The target is an antibiotic biosynthesis monooxygenase from Flavobacteriales: MKNLEVIALIKFKAEQVSEILDSLKVLVEESRKEKGCIKYNLIEDIDTEGHFIMSETWESQEALNLHNQTKHFINFVDLVKEKNAEVIVYKGNNKFH

The starting binder is a nanobody, numbered sequentially along its chain: QVQLQESGGGLVQAGGSLRLSCAASGSNISLRPMGWYRQAPGKEREFVAGISNNGRTEYADSVKGRFTISRDNAKNTVYLQMNSLKPEDTAVYYCAVSQDYFLYPNLDKEEDYGYWGQGTQVTVSS

The predicted pose of the binder on its target:
């Protein structure tokens, strides 16, 4: 069974960053506690404030499905809706690992 | 956990119209891609239409111009408007929801749909 790699491109407006960072911190901290979570790293775009990449590795699709049902993930979904943020998600396998 | 229930199927004469509905419960579907598939007797299930979380749509070539997928997020419901129906459209129609939020859409990738309804029969008489 291969681990599932996930890249999320997350775009908030620059003026929203100060009010949403604590929520993203909670998302990262709580996601890392999940049994099936191997990696969960928030990366801020060097050039564009408010643009982030979440780099994730999950043990399986089932682990990711459980993540999608957690309170911390649902709170993030609600934040995305509230702030009209843009999120695009890619799933893949590590090709040469 | 998402539960899906299709409705609106039935018997219709060729050239007629039907509107299918898919009500979701147990989870909000507003930021998940949704799709409609169909399966005729003795055939594999095939993609009909999909709609992304941001409203982009895709259609199978066989239904383009005749079918329209739409969503009403306030009602947690997806629709398939089927016009100019043909006997070849006779099938059980299934609603499906992606197991992922915000998935970059390839809306006809069946493997990305983790939750399925039980289906509604559409029969088009010649």
């Amino acid at each position: 069974m291969k681990n599932l790699e996930v890249i999320a491109l997350i775009k908030f407006k620059a003026e929203q960053v100060s009010e949403i960072l604590d929520s993203l911190k909670v998302l990262v901290e709580e996601s890392r506690k999940e049994k099936g979570c191997i990696k969960y790293n928030l990366i801020e775009d060097i050039d564009t404030e408010g643009h982030f990449i979440m780099s994730e590795t999950w043990e399986s699709q089932e682990a990711l499905n459980l993540h999608n049902q957690t309170k911390h993930f649902i709170n993030f979904v609600d934040l995305v809706k509230e702030k009209n943020a843009e999120v695009i998600v890619y799933k893949g396998n590590n090709k040469f690992h | 956990q998402v539960q899906l229930q299709e409705s609106g199927g039935g018997l219709v004469q060729a050239g007629g119209s039907l509107r299918l509905s898919c009500a979701a419960s147990g989870s909000n579907i507003s930021l998940r891609p949704m799709g409609w598939y169909r399966q005729a007797p003795g055939k594999e299930r095939e993609f009909v239409a999909g709609i992304s979380n941001n409203g982009r749509t895709e259609y199978a070539d066989s239904v383009k111009g005749r079918f329209t997928i739409s969503r009403d997020n306030a009602k947690n419901t997806v629709y398939l408007q089927m016009n100019s129906l043909k006997p070849e459209d006779t099938a059980v129609y299934y609603c499906a929801v992606s197991q992922d939020y915000f998935l970059y859409p390839n809306l006809d990738k069946e493997e990305d749909y983790g939750y399925w309804g039980q289906g509604t029969q559409v029969t088009v008489s010649s």

All structures here are computed, and the effect of each change is inferred from those predictions rather than measured.

The first candidate is Asn28Thr + Tyr104Lys, and its predicted annotation is affinity-neutral. In CDR1, Thr28 only grazes target Lys81, as Asn28 does. In CDR3, Tyr104 lies against target Ile88 and Tyr90 and shares a backbone hydrogen bond with target Val89. Lysine gives these up and brings a positive charge near target Lys91. The contacts do not explain why this costs so little. The starting design remains the baseline, the best so far and the one on which the next candidate is built.

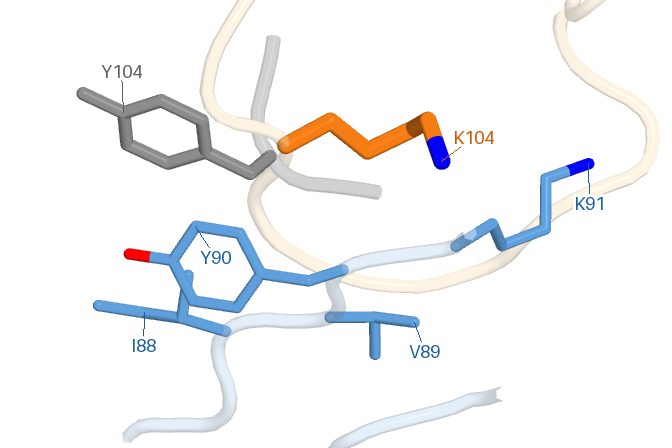
Tyr104Lys beside target Ile88, Val89, Tyr90 and Lys91, with the old side chain gray, the new one orange and target residues blue. Each close-up shows one of several predicted models, with close polar atoms joined by dashes; the text follows the consensus of the predictions, so the two can differ.

Asn28Tyr + Phe102Leu is predicted to disfavor binding. In the baseline, Phe102 of CDR3 rests on target Val77, Val80, Val87 and Val89, and its backbone hydrogen-bonds to that of Val89. The candidate cannot be placed reliably on the target. Leucine may be too small to cover this hydrophobic patch between helix and strand, though Tyr28 could also contribute.

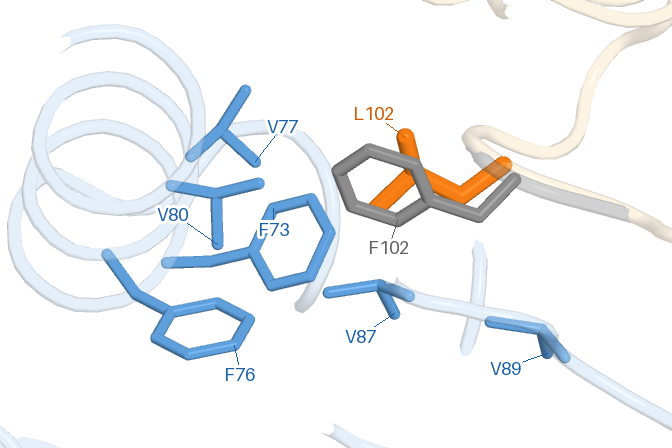
Phe102Leu among target Phe73, Phe76, Val77, Val80, Val87 and Val89.

The binder is next altered by Gln99Ile + Phe102Met, and its predicted grip loosens sharply. Baseline Gln99, in CDR3, touches target Gln61 and hydrogen-bonds through its backbone to target Asn68. No dependable binding mode emerges for the candidate. Flexible methionine may be a poor substitute for a flat ring on the valines, and branched isoleucine may strain the loop.

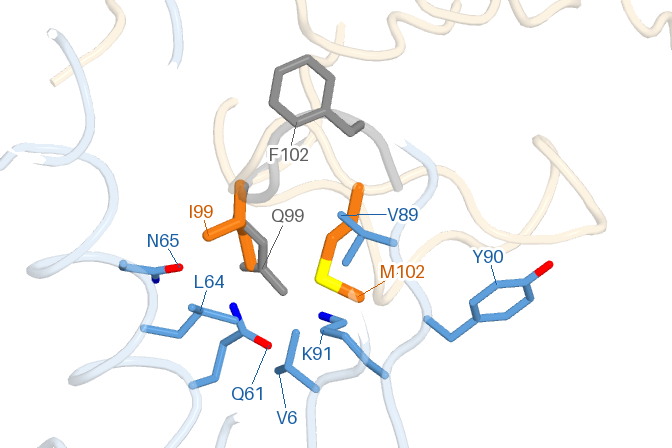
Gln99Ile + Phe102Met overlaid on the baseline pose, near target Gln61, Asn65, Val89 and Lys91.

For Ser30Thr + Gln99Phe, the predicted affinity class is essentially unaltered. CDR1 position 30 skims target Lys81 either way. Phe99 trades glutamine's contacts for one with target Asn65. Binder Asp100 loses its hydrogen bond to target Gln61, while binder Leu31 reaches target Val77. These shifts seem to cancel, and the baseline stays.

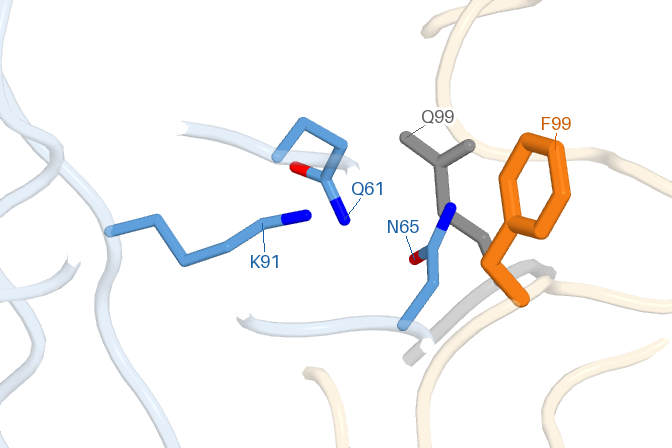
Gln99Phe near target Gln61, Asn65 and Lys91.

When Gln99Tyr + Phe102Ile is introduced, predicted binding declines steeply. The model finds no convincing placement, so there are no new contacts to read. Since a ring at position 99 was just tolerated, suspicion falls mainly on Ile102, which probably cannot span the target's valines as phenylalanine does.

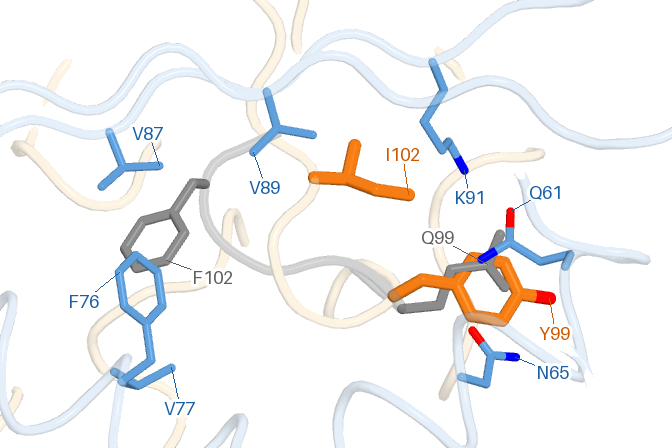
Gln99Tyr + Phe102Ile overlaid on the baseline pose, near target Gln61, Asn65, Val77, Val87 and Val89.

Tyr101Trp + Phe102Met earns a predicted annotation of strongly affinity-reducing. Baseline Tyr101, in CDR3, nestles against target Asn68, Phe73 and Val77, and the candidate's position is left uncertain. Tryptophan may crowd that helical surface while methionine covers the neighboring patch less well.

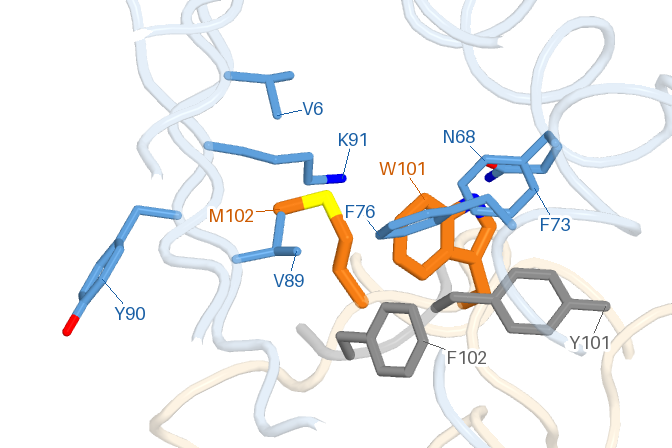
Tyr101Trp + Phe102Met overlaid on the baseline pose, near target Asn68, Phe73, Phe76 and Val89.

Asn53Tyr + Glu58Asp, both in CDR2, is predicted to favor binding strongly. Neither original residue holds a lasting contact with the target, nor does Asp58. The longer Tyr53, however, hydrogen-bonds to the backbone of target Val87, while binder Gln99 slips away from target Gln61. A new anchor on the strand that CDR3 already holds is the likeliest explanation, although the changes are not tested separately. Both are carried into the new baseline.

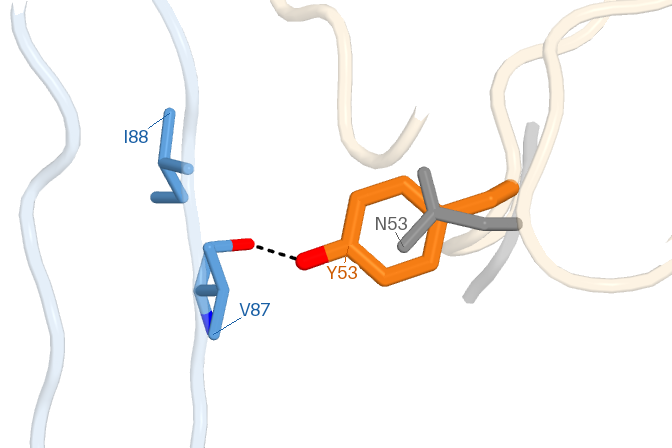
Asn53Tyr beside target Val87 and Ile88.

Altering this baseline by Gln99Pro + Leu103Tyr loosens its predicted grip. Gln99 now rests against target Asn65, whereas proline only brushes Asn65 and Asn68. Leu103, in CDR3, lies on target Val89 and Lys91, but tyrosine keeps just a faint touch on Val89. The hydrogen bond from binder Asn28 to target Lys81 disappears, as does the salt bridge from binder Asp112 to target Lys91, suggesting that the loops sit less snugly.

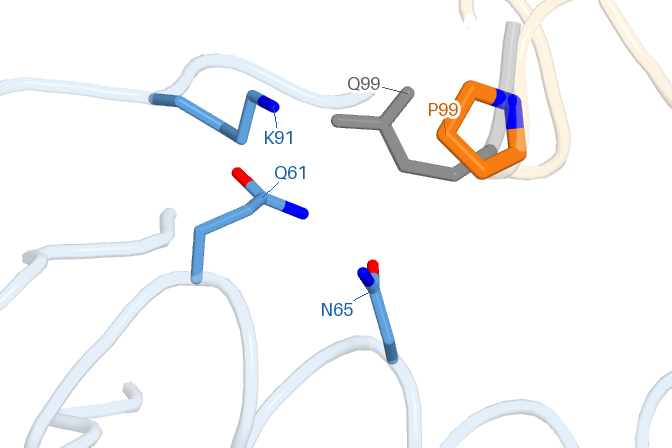
Gln99Pro near target Gln61, Asn65 and Lys91.

The predicted affinity class for Asn28Ser + Leu31Phe is improved. Ser28 gives up the hydrogen bond to target Lys81. Phe31 keeps leucine's contacts with target Val77 and Lys81 and adds Val80, and binder Gln99 returns to target Gln61. The larger ring plausibly extends the hydrophobic cover beside binder Phe102, outweighing an exposed polar bond. Both changes join the baseline.

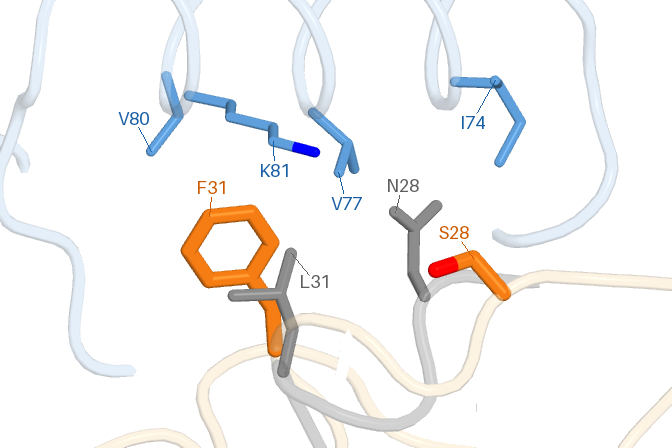
Asn28Ser + Leu31Phe near target Ile74, Val77, Val80 and Lys81.

With Met34Val + Leu103Tyr introduced, predicted binding declines. CDR1 position 34 stays clear of the target, so any effect there is presumably indirect. Tyr103 adds target Val89 to leucine's contact with Lys91, but binder Tyr104 leaves target Tyr90 and binder Gln99 leaves target Gln61. The added bulk may displace its neighbors.

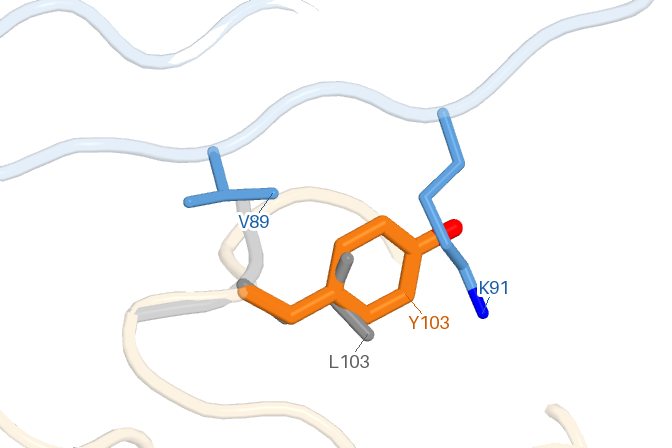
Leu103Tyr beside target Val89 and Lys91.

The predicted annotation for Asp100Leu + Phe102Tyr is strongly affinity-reducing. Baseline Asp100, in CDR3, hydrogen-bonds to target Gln61 and forms a salt bridge with target Lys91, and leucine can do neither. Tyr102 would bring a hydroxyl into the hydrophobic patch, where Phe102 now also touches target Ile88. Either change could explain why the model cannot settle on a complex.

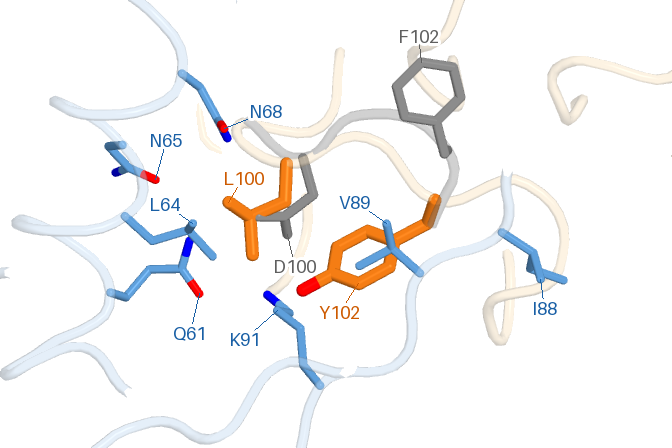
Asp100Leu + Phe102Tyr overlaid on the baseline pose, near target Gln61, Ile88, Val89 and Lys91.

Met34Val + Tyr104Pro is expected to disfavor binding strongly. Val34 again stays off the target. Pro104 loses tyrosine's contacts with target Ile88 and Tyr90 and merely grazes Val89. Proline has no backbone NH to donate and restricts the chain's shape, so it probably suits a strand edge poorly. Lysine also lost these contacts without a clear penalty, so loop distortion or Val34 may matter more than the missing ring.

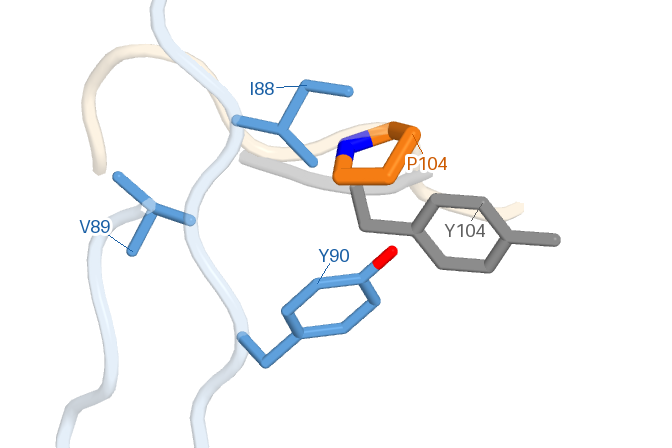
Tyr104Pro beside target Ile88, Val89 and Tyr90.

The binder is altered by Leu103Tyr + Tyr104Pro, and its modelled grip loosens. Tyr103 spreads over target Val89, Tyr90 and Lys91, but Pro104 comes away from the target and binder Asp112 loses its salt bridge to Lys91. The ring at 103 may partly stand in for the one removed, without restoring the original fit.

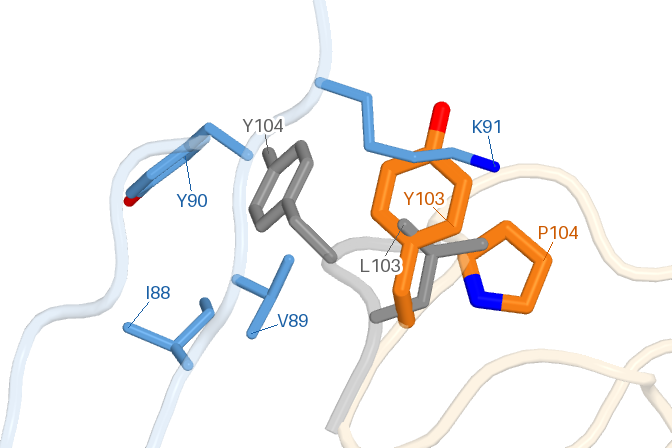
Leu103Tyr + Tyr104Pro along target Ile88, Val89, Tyr90 and Lys91.

For Ser52Gly + Gln99Pro, the predicted affinity class is compromised. CDR2 position 52 has no stable contact before or after. Pro99 keeps the contact with target Asn65 and the backbone bond to Asn68, but loses Gln61. Binder Phe31 also leaves target Val80, and the bridge from binder Asp112 to target Lys91 breaks. A more flexible CDR2 or a more constrained CDR3 could cause these distant losses.

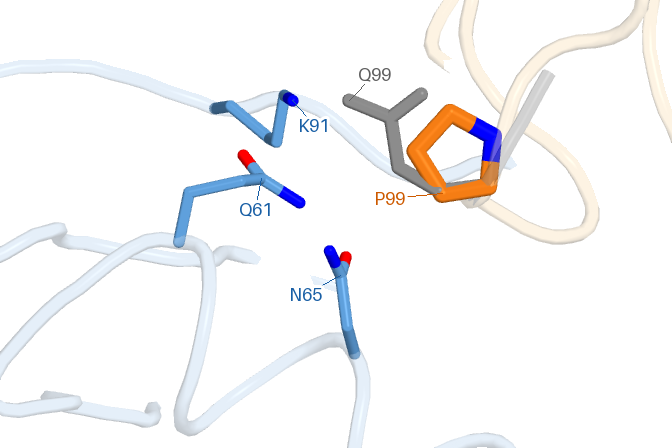
Gln99Pro alongside target Gln61, Asn65 and Lys91.

When Gln99His + Tyr104Ser enters the baseline, predicted binding declines. His99 holds target Asn65 and Asn68 but not Gln61, and little Ser104 disengages from the strand. Binder Leu103 picks up target Val89 and Tyr90, yet target Lys91 loses its close packing with binder Asp100 and its salt bridge with binder Asp112. The weaker hold on this lysine may account for part of the decline.

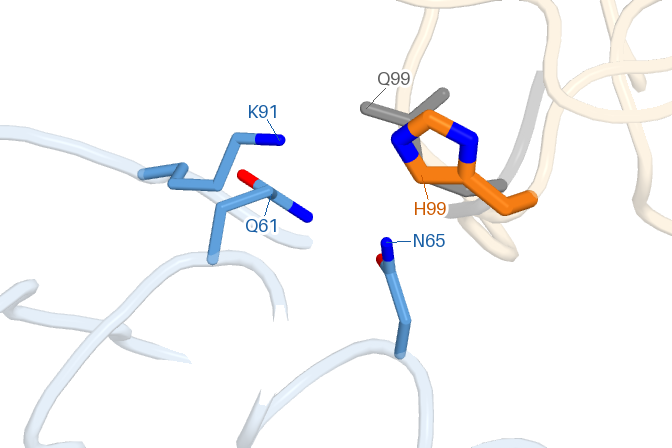
Gln99His near target Gln61, Asn65 and Lys91.

Leu103Trp + Tyr104Leu receives a predicted annotation of affinity-reducing. Trp103 moves from target Lys91 to Ile88 and Tyr90, the surface Tyr104 occupied, and Leu104 finds no lasting partner. Binder Phe102 loses its backbone bond to target Val89, and the contacts of binder Gln99 with target Gln61 and binder Asp112 with target Lys91 also go. The large ring appears to find its place at the expense of the loop's alignment with the strand.

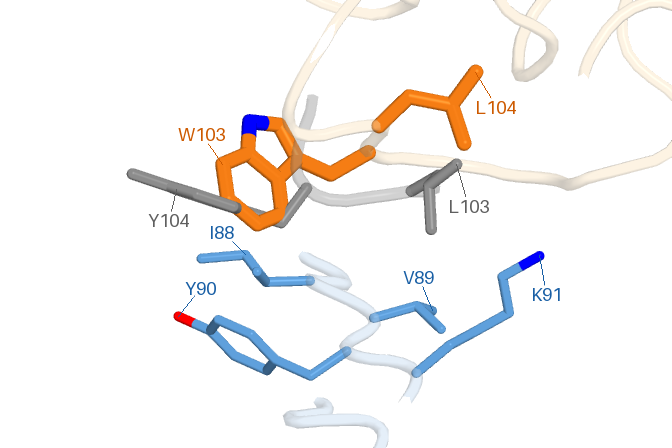
Leu103Trp + Tyr104Leu along target Ile88, Val89, Tyr90 and Lys91.

Asp100Gln + Tyr101Ile is predicted to disfavor binding heavily. Gln100 touches target Leu64 and Lys91 and hydrogen-bonds to Asn65, but the salt bridge and the bond to Gln61 are gone. Ile101 keeps target Phe73 and Val77 and meets Asn68 through a backbone bond. Binder Gln99 exchanges target Gln61 and Asn68 for a hydrogen bond to Asn65, and binder Phe102 gains target Phe73 and Phe76. The new contacts apparently cannot replace the lost charge, the lost ring, or both.

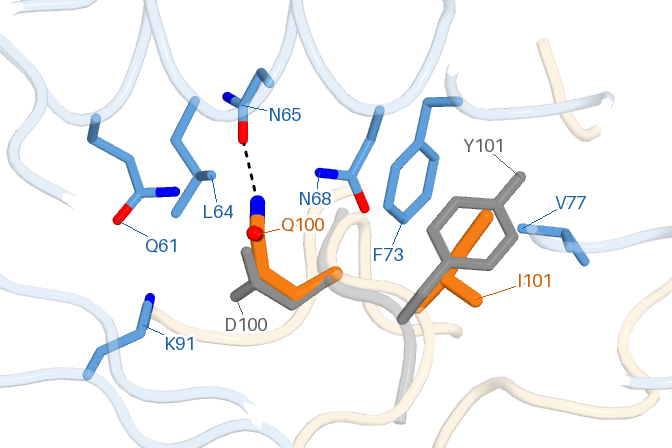
Asp100Gln + Tyr101Ile near target Gln61, Asn65, Asn68, Phe73, Val77 and Lys91.

Altering the binder by Phe31Leu + Gln99Lys greatly loosens its predicted grip. Leu31 retains target Lys81 but lets go of Val77 and Val80. Lys99 hardly reaches target Asn65 and Asn68, and its charge may be unwelcome in the vicinity of target Lys91. Binder Tyr53 gains packing with target Val87 and binder Asp100 a hydrogen bond to target Asn68, seemingly too little to compensate.

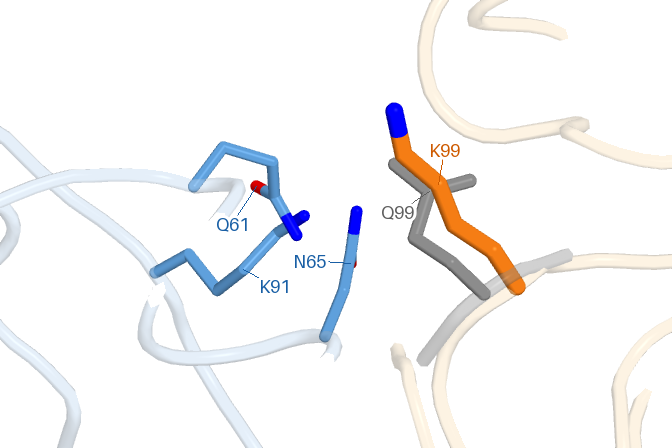
Gln99Lys near target Gln61, Asn65 and Lys91.

The predicted affinity class for Tyr53Val + Asp100Leu is severely compromised. Valine cannot make tyrosine's hydrogen bond to target Val87, and leucine cannot form aspartate's polar links to target Gln61 and Lys91. No trustworthy placement results, consistent with removing anchors on both sides of the hydrophobic patch.

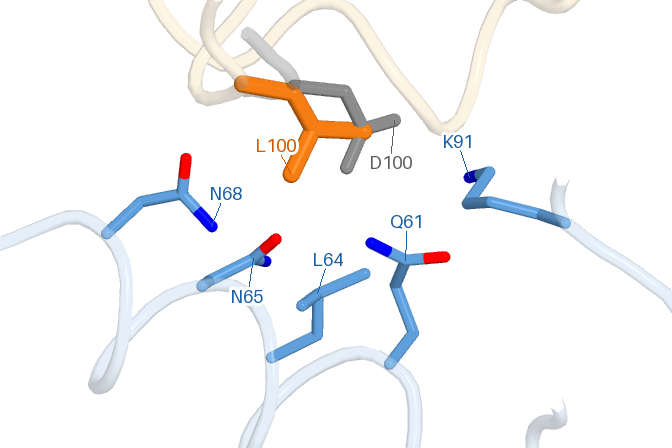
Asp100Leu overlaid near target Gln61, Leu64, Asn65, Asn68 and Lys91.

The best design overall carries Asn28Ser + Leu31Phe + Asn53Tyr + Glu58Asp and leaves CDR3 unchanged. It is predicted to bind far better than the start, with moderate confidence in the modelled interface.

Its sequence is: QVQLQESGGGLVQAGGSLRLSCAASGSSISFRPMGWYRQAPGKEREFVAGISYNGRTDYADSVKGRFTISRDNAKNTVYLQMNSLKPEDTAVYYCAVSQDYFLYPNLDKEEDYGYWGQGTQVTVSS

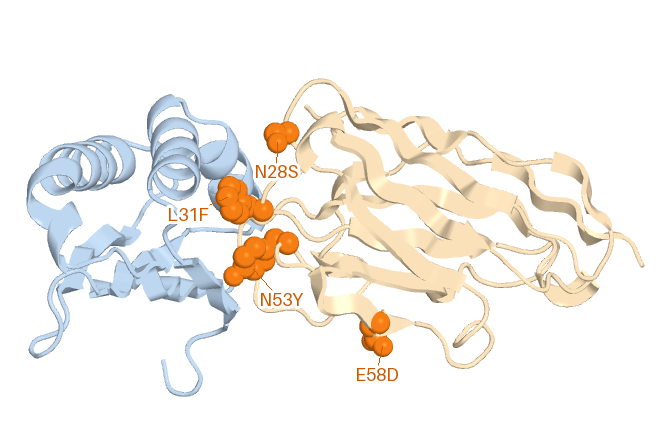
The final complex, with the target pale blue, the binder pale orange and side chains that differ from the start as orange spheres.

For this target, the predictions favor aromatic cover over a hydrophobic patch, with polar anchors around it. Binder Phe102 sits on target Val77, Val80 and Val87 to Val89, flanked by binder Tyr101 on target Asn68, Phe73 and Val77 and binder Phe31 on target Val77, Val80 and Lys81. They favor a long hydrogen-bond donor at binder position 53 to reach the backbone of target Val87, and a negative charge at binder position 100 for target Lys91 and Gln61, supported by the salt bridge from binder Asp112. Leucine at 103 and tyrosine at 104 suit the target strand, where binder residues 102 and 104 make backbone bonds to Val89. At the rim, binder Gln1 and Tyr115 meet target Gln69.

The predictions argue against replacing Phe102, neutralizing Asp100, enlarging Leu103, or placing proline at 99 or 104. There is some latitude, since candidates with Phe99 or Lys104 hold level with the start. Every candidate pairs two changes, so these preferences for individual positions remain inferences.